The target is ADP-ribosyl-(dinitrogen reductase) hydrolase from Pseudomonadota.

Target sequence: MGIIISKQILEKLTDRHGVSEKEVHEAFDNRTGKLLFDLREQHATDPRTQWFIALTNHRRLLKVCFVPREGNVHIRTAYIASDEELRIYRAHGKPSDF

Starting minibinder sequence: SQYEVASGPEGQAAAKLFFSIPFRRLSTAGSPAELARRQRIIFEHAKEFVKGASPEQKREVYAEAAAVGLDPDLLARLKREVQ

Structure prediction before any mutation:
């Protein structure tokens, strides 16, 4: 039971988004807000993709998207949250530390 | 906004993982202050989870918190939430 990041996903996070595996784990450690569903149809998954925004230990605001499956958390993507995503998450996720 | 707080069986399954995974990572805290902060975060998630939980789920959450060694004061507070 844990966080699963495939090699292909990790390469994308590192190369395209400048996000390390360590930072993904930090985001899970530091999450203070709720988990949200991604209800946009182009991201349809089974089970549905969920997401949150959290600070890394060096205070980067990281958006993390995942699918819970077979007692594990499968990472779909992670990147620095946009201003729009921050507004949405503050309103609905209600984090306590940003 | 078109995004909604995750709920139902999918949301509950994810929420349970999201307090147990950080518990297993508590040994990665680099200072007493970081440990205390992360324990409080985990406590708040457990508290929120049990608000809508069945009696069986409440017992499971409390047992896991005790087994991973949640701070005694936080554990006592969680016990009041699951009663």
């Amino acid at each position: 039971m844990g966080i699963i990041i495939s090699k292909q996903i990790l390469e994308k996070l590192t190369d395209r988004h400048g996000v390390s595996e360590k930072e993904v784990h930090e985001a899970f450690d530091n999450r203070t807000g709720k988990l949200l569903f991604d209800l946009r149809e182009q991201h349809a998954t089974d089970p549905r993709t969920q997401w949150f925004i959290a600070l890394t230990n060096h205070r980067r605001l990281l958006k993390v998207c995942f699918v819970p499956r077979e007692g594990n958390v499968h990472i779909r993507t992670a990147y620095i949250a946009s201003d729009e995503e921050l507004r949405i998450y503050r309103a609905h996720g209600k984090p306590s530390d940003f | 906004s078109q995004y909604e707080v995750a709920s139902g069986p999918e949301g509950q399954a994810a929420a349970k993982l999201f307090f147990s995974i950080p518990f297993r990572r508590l040994s990665t805290a680099g200072s007493p202050a970081e440990l205390a902060r992360r324990q409080r975060i985990i406590f708040e998630h457990a508290k929120e989870f049990v608000k809508g939980a069945s009696p069986e789920q409440k017992r499971e959450v409390y047992a896991e918190a005790a087994a991973v060694g949640l701070d005694p004061d936080l554990l006592a507070r969680l016990k009041r939430e699951v009663q």

Every structure and outcome here comes from computation, and none from measurement.

Q: What happens when the starting binder, the initial baseline, takes Y3→K and E4→Y in its opening loop?

A: Predicted affinity falls sharply. Y3 ordinarily lies against target D38, R40, W51 and I88 and hydrogen-bonds to R40, while E4 pairs its backbone with target F37. The candidate cannot be placed reliably, so its contacts are unknown. Trading an aromatic ring for a positive charge beside target R40 is a plausible cause, though either edit could be responsible.

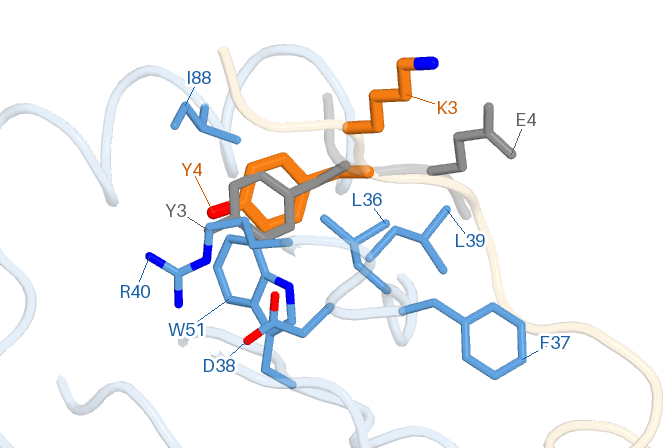
Y3→K and E4→Y near target F37, R40 and W51, with old side chains gray, new ones orange and target residues blue. Each close-up shows one of several predicted models, with close polar atoms joined by dashes; the discussion ignores those that don't recur across predictions.

Q: How does the binder fare with V68→L in helix 3 and G69→K in the adjoining loop?

A: Predicted affinity rises, and this candidate becomes the baseline. Neither position keeps a hold on the target before or after, so the contacts do not explain the gain.

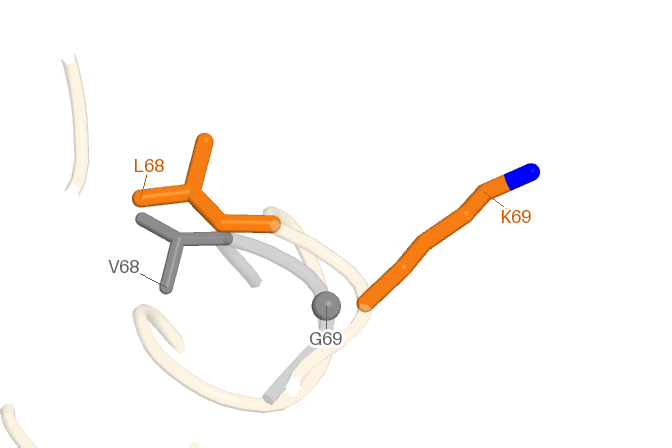
V68→L and G69→K, with no target residue near enough to show.

Q: What follows from E10→N and R24→W, both in helix 1?

A: Predicted binding is much weaker. E10 rests against target F37 and P47 and forms a salt bridge with R48, while R24 hydrogen-bonds to the backbone of target M1. Neither replacement engages the target, and binder A14 and I21 lose contacts too. Neutral asparagine cannot supply the charge pairing, which may be part of the cost.

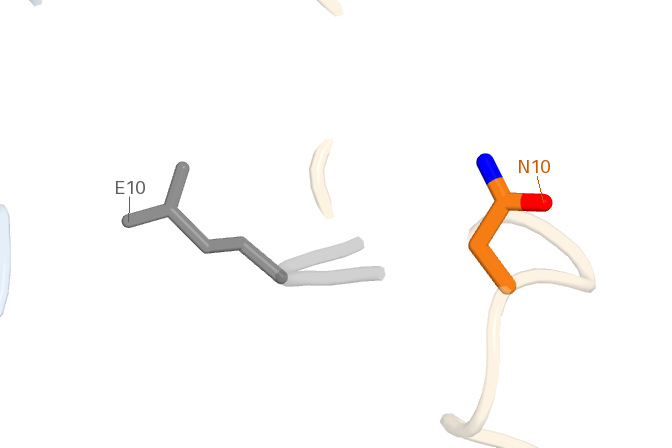
E10→N, with the old binder overlaid on the new pose and no target residue within drawing range.

Q: What about E10→D together with P22→S, also in helix 1?

A: The calculation favors this pair, and both edits enter the baseline. The shorter D10 keeps target F37 and Q50 but gives up the R48 salt bridge. S22 only grazes target F28, where proline meets D29, and neighboring binder I21 gains target M1 and F28. Proline lacks the backbone NH that a helix uses for hydrogen bonding, so removing it may let this stretch settle better.

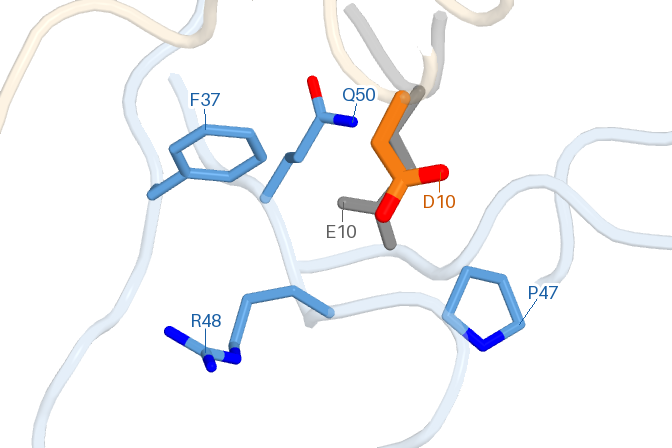
E10→D beside target F37, P47, R48 and Q50.

Q: How does D10→E do alongside R38→N in helix 2?

A: Predicted affinity is lower, and the baseline stands. E10 recovers the salt bridge to target R48, but N38 loses the one that arginine makes with target D29. A new pairing of binder E48 with target R31 also appears. The lost positive partner for D29 is the likelier liability, although the edits are not tested separately.

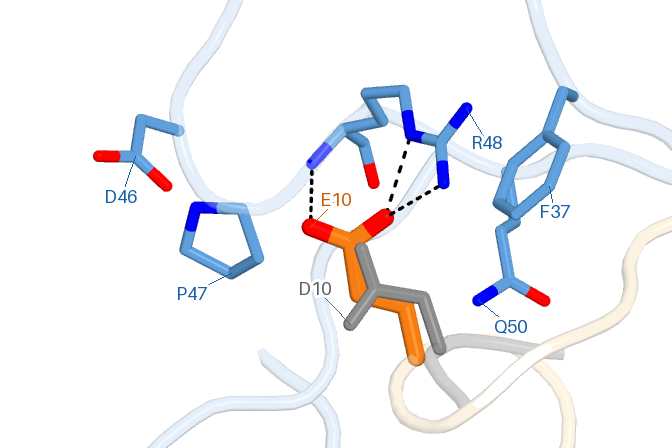
D10→E among target F37, D46, P47, R48 and Q50.

Q: What is the effect of F18→I and I21→V in helix 1?

A: Predicted affinity is about the same, so neither edit is kept. F18 sits in a hydrophobic patch that includes target F28, L35, F52, F66 and V73, of which isoleucine retains F28, L35 and F66. V21 keeps target G2 and picks up I3 while leaving M1, F28 and V73. Both replacements remain nonpolar, but the contacts do not show why the losses cost so little.

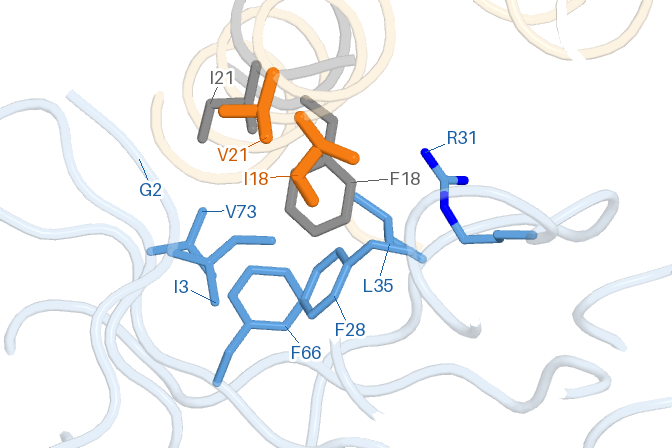
F18→I and I21→V with target G2, I3, F28, L35, F66 and V73.

Q: Where do A14→G and I21→T, in the same helix, leave the design?

A: It is expected to be a far weaker binder. Position 14 skims the same target residues either way, but T21 gives up isoleucine's fit against target M1, G2, F28 and V73 for faint contact with I3 and D29. Threonine is probably too polar for that surface, and glycine may also loosen the helix.

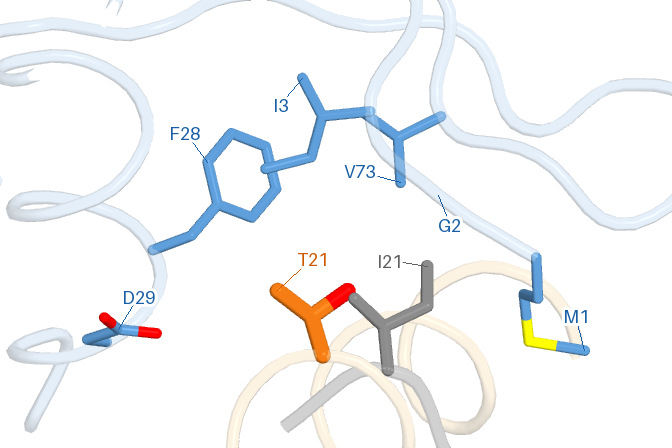
I21→T near target M1, G2, I3, F28, D29 and V73.

Q: What comes of Q2→H in the opening loop with S22→P in helix 1?

A: The calculation disfavors this candidate. H2 preserves the backbone hydrogen bond to target L39 and adds contact with R40. With proline back at 22, binder I21 loses target F28 and V73. That fits the idea that proline disturbs its neighbor's seating, though a cost from histidine cannot be excluded.

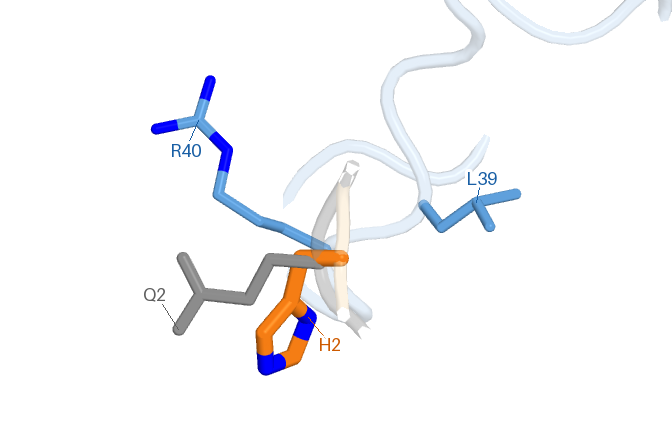
Q2→H next to target L39 and R40.

Q: How does D10→E fare when paired with F23→I in helix 1?

A: Predicted binding is stronger, and both edits are carried forward. Glutamate's extra methylene lets it reach target R48 for a salt bridge and a hydrogen bond to that residue's backbone. Position 23 stays off the target in both forms. Since each acid at position 10 appears in a favored pair, the gain cannot be assigned to glutamate alone.

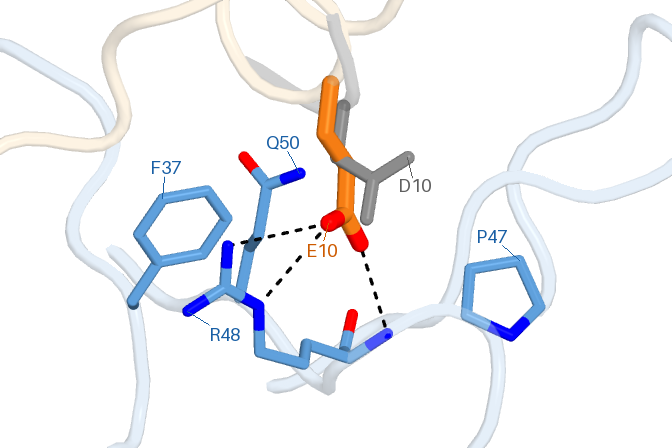
D10→E facing target F37, P47, R48 and Q50.

Q: What do F18→L and S20→R in helix 1 do?

A: Predicted affinity falls. Leucine holds target F28, L35 and F66 but misses F52 and V73, and binder I21 and R25 both come away from target F28. Position 20 contacts target M1 as either serine or arginine, so poorer filling of the hydrophobic patch seems the better explanation.

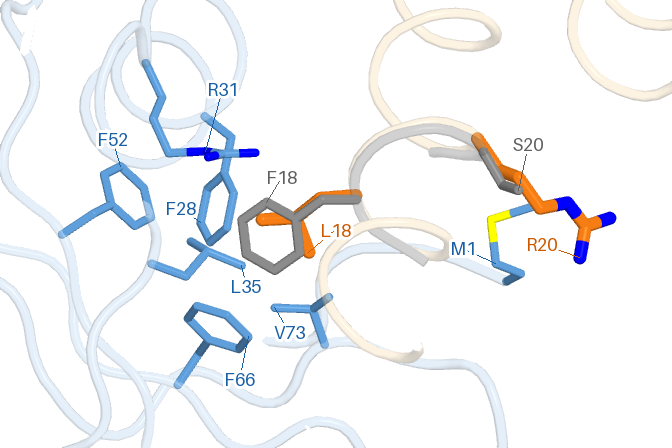
F18→L and S20→R with target M1, F28, L35, F52, F66 and V73.

Q: What happens with A6→Y in the opening loop and A14→Y in helix 1?

A: Predicted affinity is far lower. Y6 keeps the backbone hydrogen bond to target L35 but loses L36. Y14 makes fuller contact than alanine, reaching target M1, F66 and V73 and hydrogen-bonding to Q50. Meanwhile binder E10 loses target F37 and its bond to the R48 backbone. The large rings may push nearby residues out of place despite adding contacts of their own.

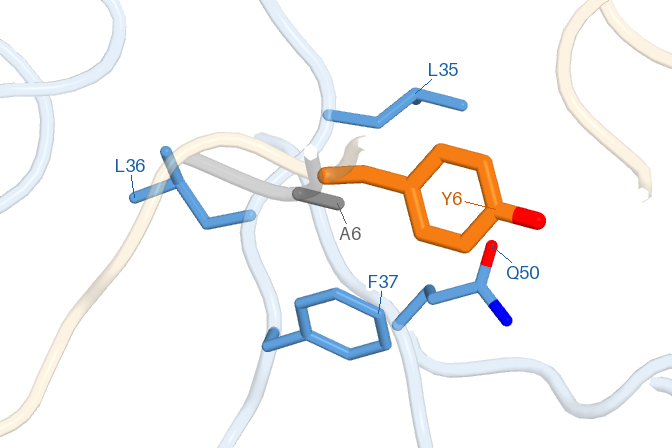
A6→Y against target L35, L36, F37 and Q50.

Q: How does a candidate with A15→M in helix 1 and R37→T in helix 2 compare?

A: It is expected to be a weaker binder. Methionine, like alanine, merely brushes target L35. Threonine drops arginine's hydrogen bond to target N30, and binder I41 parts from target T32. The short side chain at 37 probably leaves helix 2 less well attached.

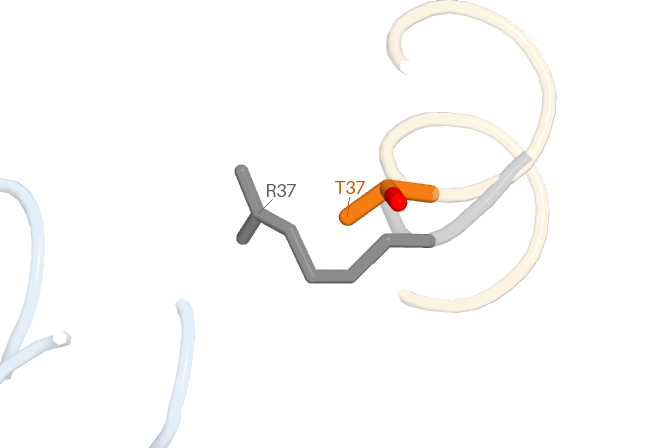
R37→T, with the old binder superimposed on the new pose and no target residue close enough to appear.

Q: What about S1→M at the binder's N-terminus and H45→E in helix 2?

A: Predicted binding is essentially unchanged, and the baseline stays. The new methionine makes only glancing contact with target L39. H45 leans on target R31 and T32 and hydrogen-bonds to the R31 backbone, whereas E45 forms a salt bridge with R31. One polar interaction may roughly compensate for the other.

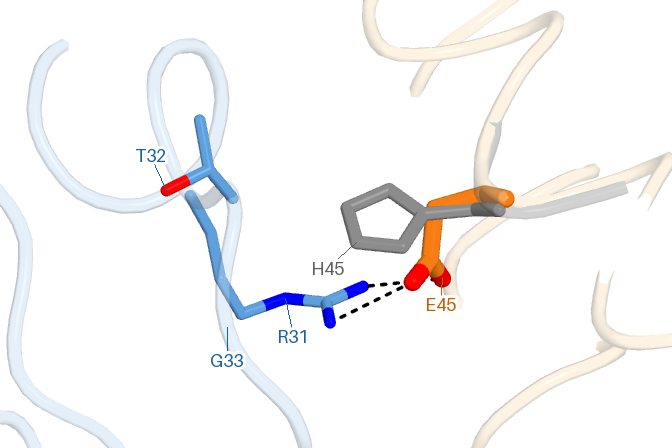
H45→E beside target R31, T32 and G33.

Q: What results from combining F18→L with S22→M in helix 1?

A: Predicted binding is weaker. L18 again fails to reach target F52 and V73, and binder I21 and R25 again lose target F28. M22 adds contact with target D29 and R31, yet the pair still trails the baseline. The repeated pattern points toward leucine as the cause.

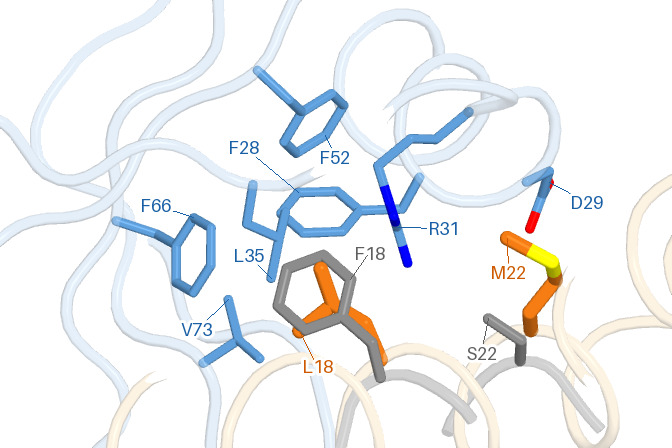
F18→L and S22→M near target F28, D29, R31, F52 and V73.

Q: How do S22→T in helix 1 and E34→D in helix 2 affect the design?

A: Predicted affinity holds about level, and the edits are not adopted. Threonine, like serine, sits lightly by target F28, and it also brushes D29. D34 loses a marginal contact with target N57. Neither position appears to bear much of the interface.

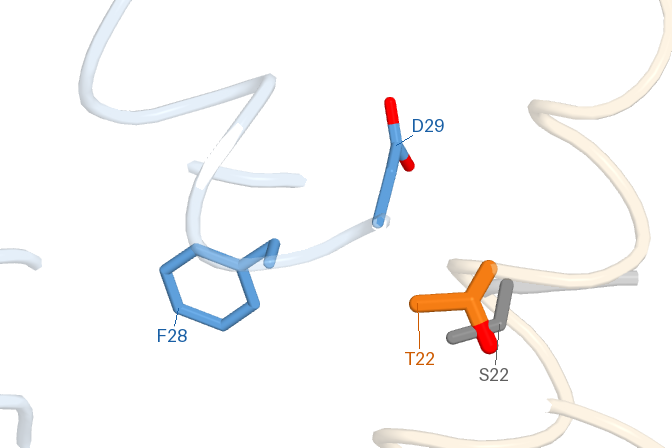
S22→T alongside target F28 and D29.

Q: What is the outcome of R24→M in helix 1 with R38→E in helix 2?

A: The pair is disfavored by the calculation. M24 no longer meets target M1, and E38 loses the salt bridge to target D29, which a negative side chain would tend to repel. Together with the R38→N candidate, this suggests that a positive charge is useful here.

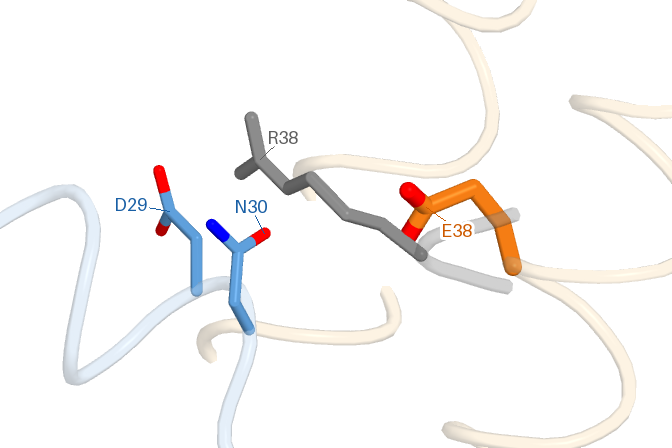
R38→E near target D29 and N30.

Q: How does V5→A in the opening loop do with F18→L in helix 1?

A: Predicted affinity falls steeply. Valine nestles against target K34 and L36, while alanine only skims that stretch. L18 now retains just F28 and V73 of the target's hydrophobic patch. Trimming both nonpolar side chains may loosen the loop and the helix together, which would account for a larger drop than in the other F18→L candidates.

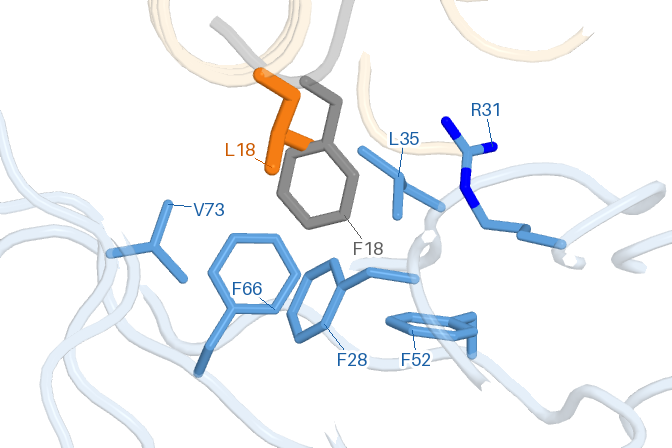
F18→L amid target F28, R31, L35, F52, F66 and V73.

The best design overall is the baseline reached with D10→E and F23→I: SQYEVASGPEGQAAAKLFFSISIRRLSTAGSPAELARRQRIIFEHAKEFVKGASPEQKREVYAEAAALKLDPDLLARLKREVQ

It differs from the start by P22→S, F23→I, V68→L and G69→K, with position 10 back at glutamate. Its predicted binding is much stronger than the starting design's, and its interface is modelled with confidence. None of the changed residues presses firmly on the target, so the benefit is probably indirect.

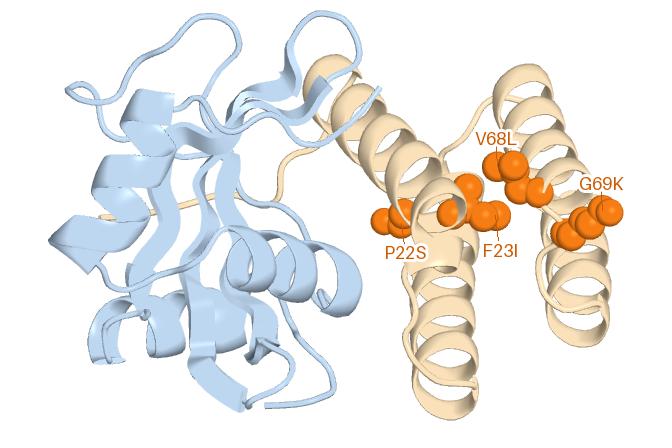
The whole final complex, with the target pale blue, the binder pale orange and side chains that differ from the start as orange spheres.

Against this target, the predictions favor an opening loop whose backbone pairs with target F37 and L35 through binder positions 4 and 6, with an aromatic Y3 by target R40 and W51 and a nonpolar V5. In helix 1 they favor hydrophobic L17, F18 and I21 over the surface around target F28, F52, F66 and V73. Isoleucine at 18 with valine at 21 is tolerated, and position 10 accepts either acid.

Around that core, the favored design uses R25 and R38 to pair with target D29, R37 to hydrogen-bond to target N30, and R24 to cover target M1. Binder I41 rests on target N30 and T32, and either histidine or glutamate at 45 can engage target R31.

Because every candidate carries paired edits, lessons about single positions remain inferences. With that limit, the predictions argue against leucine at 18, a polar residue at 21, proline at 22, glycine at 14, bulky rings at 6 and 14, and giving up Y3, V5, the acid at 10 or the arginines at 24, 37 and 38.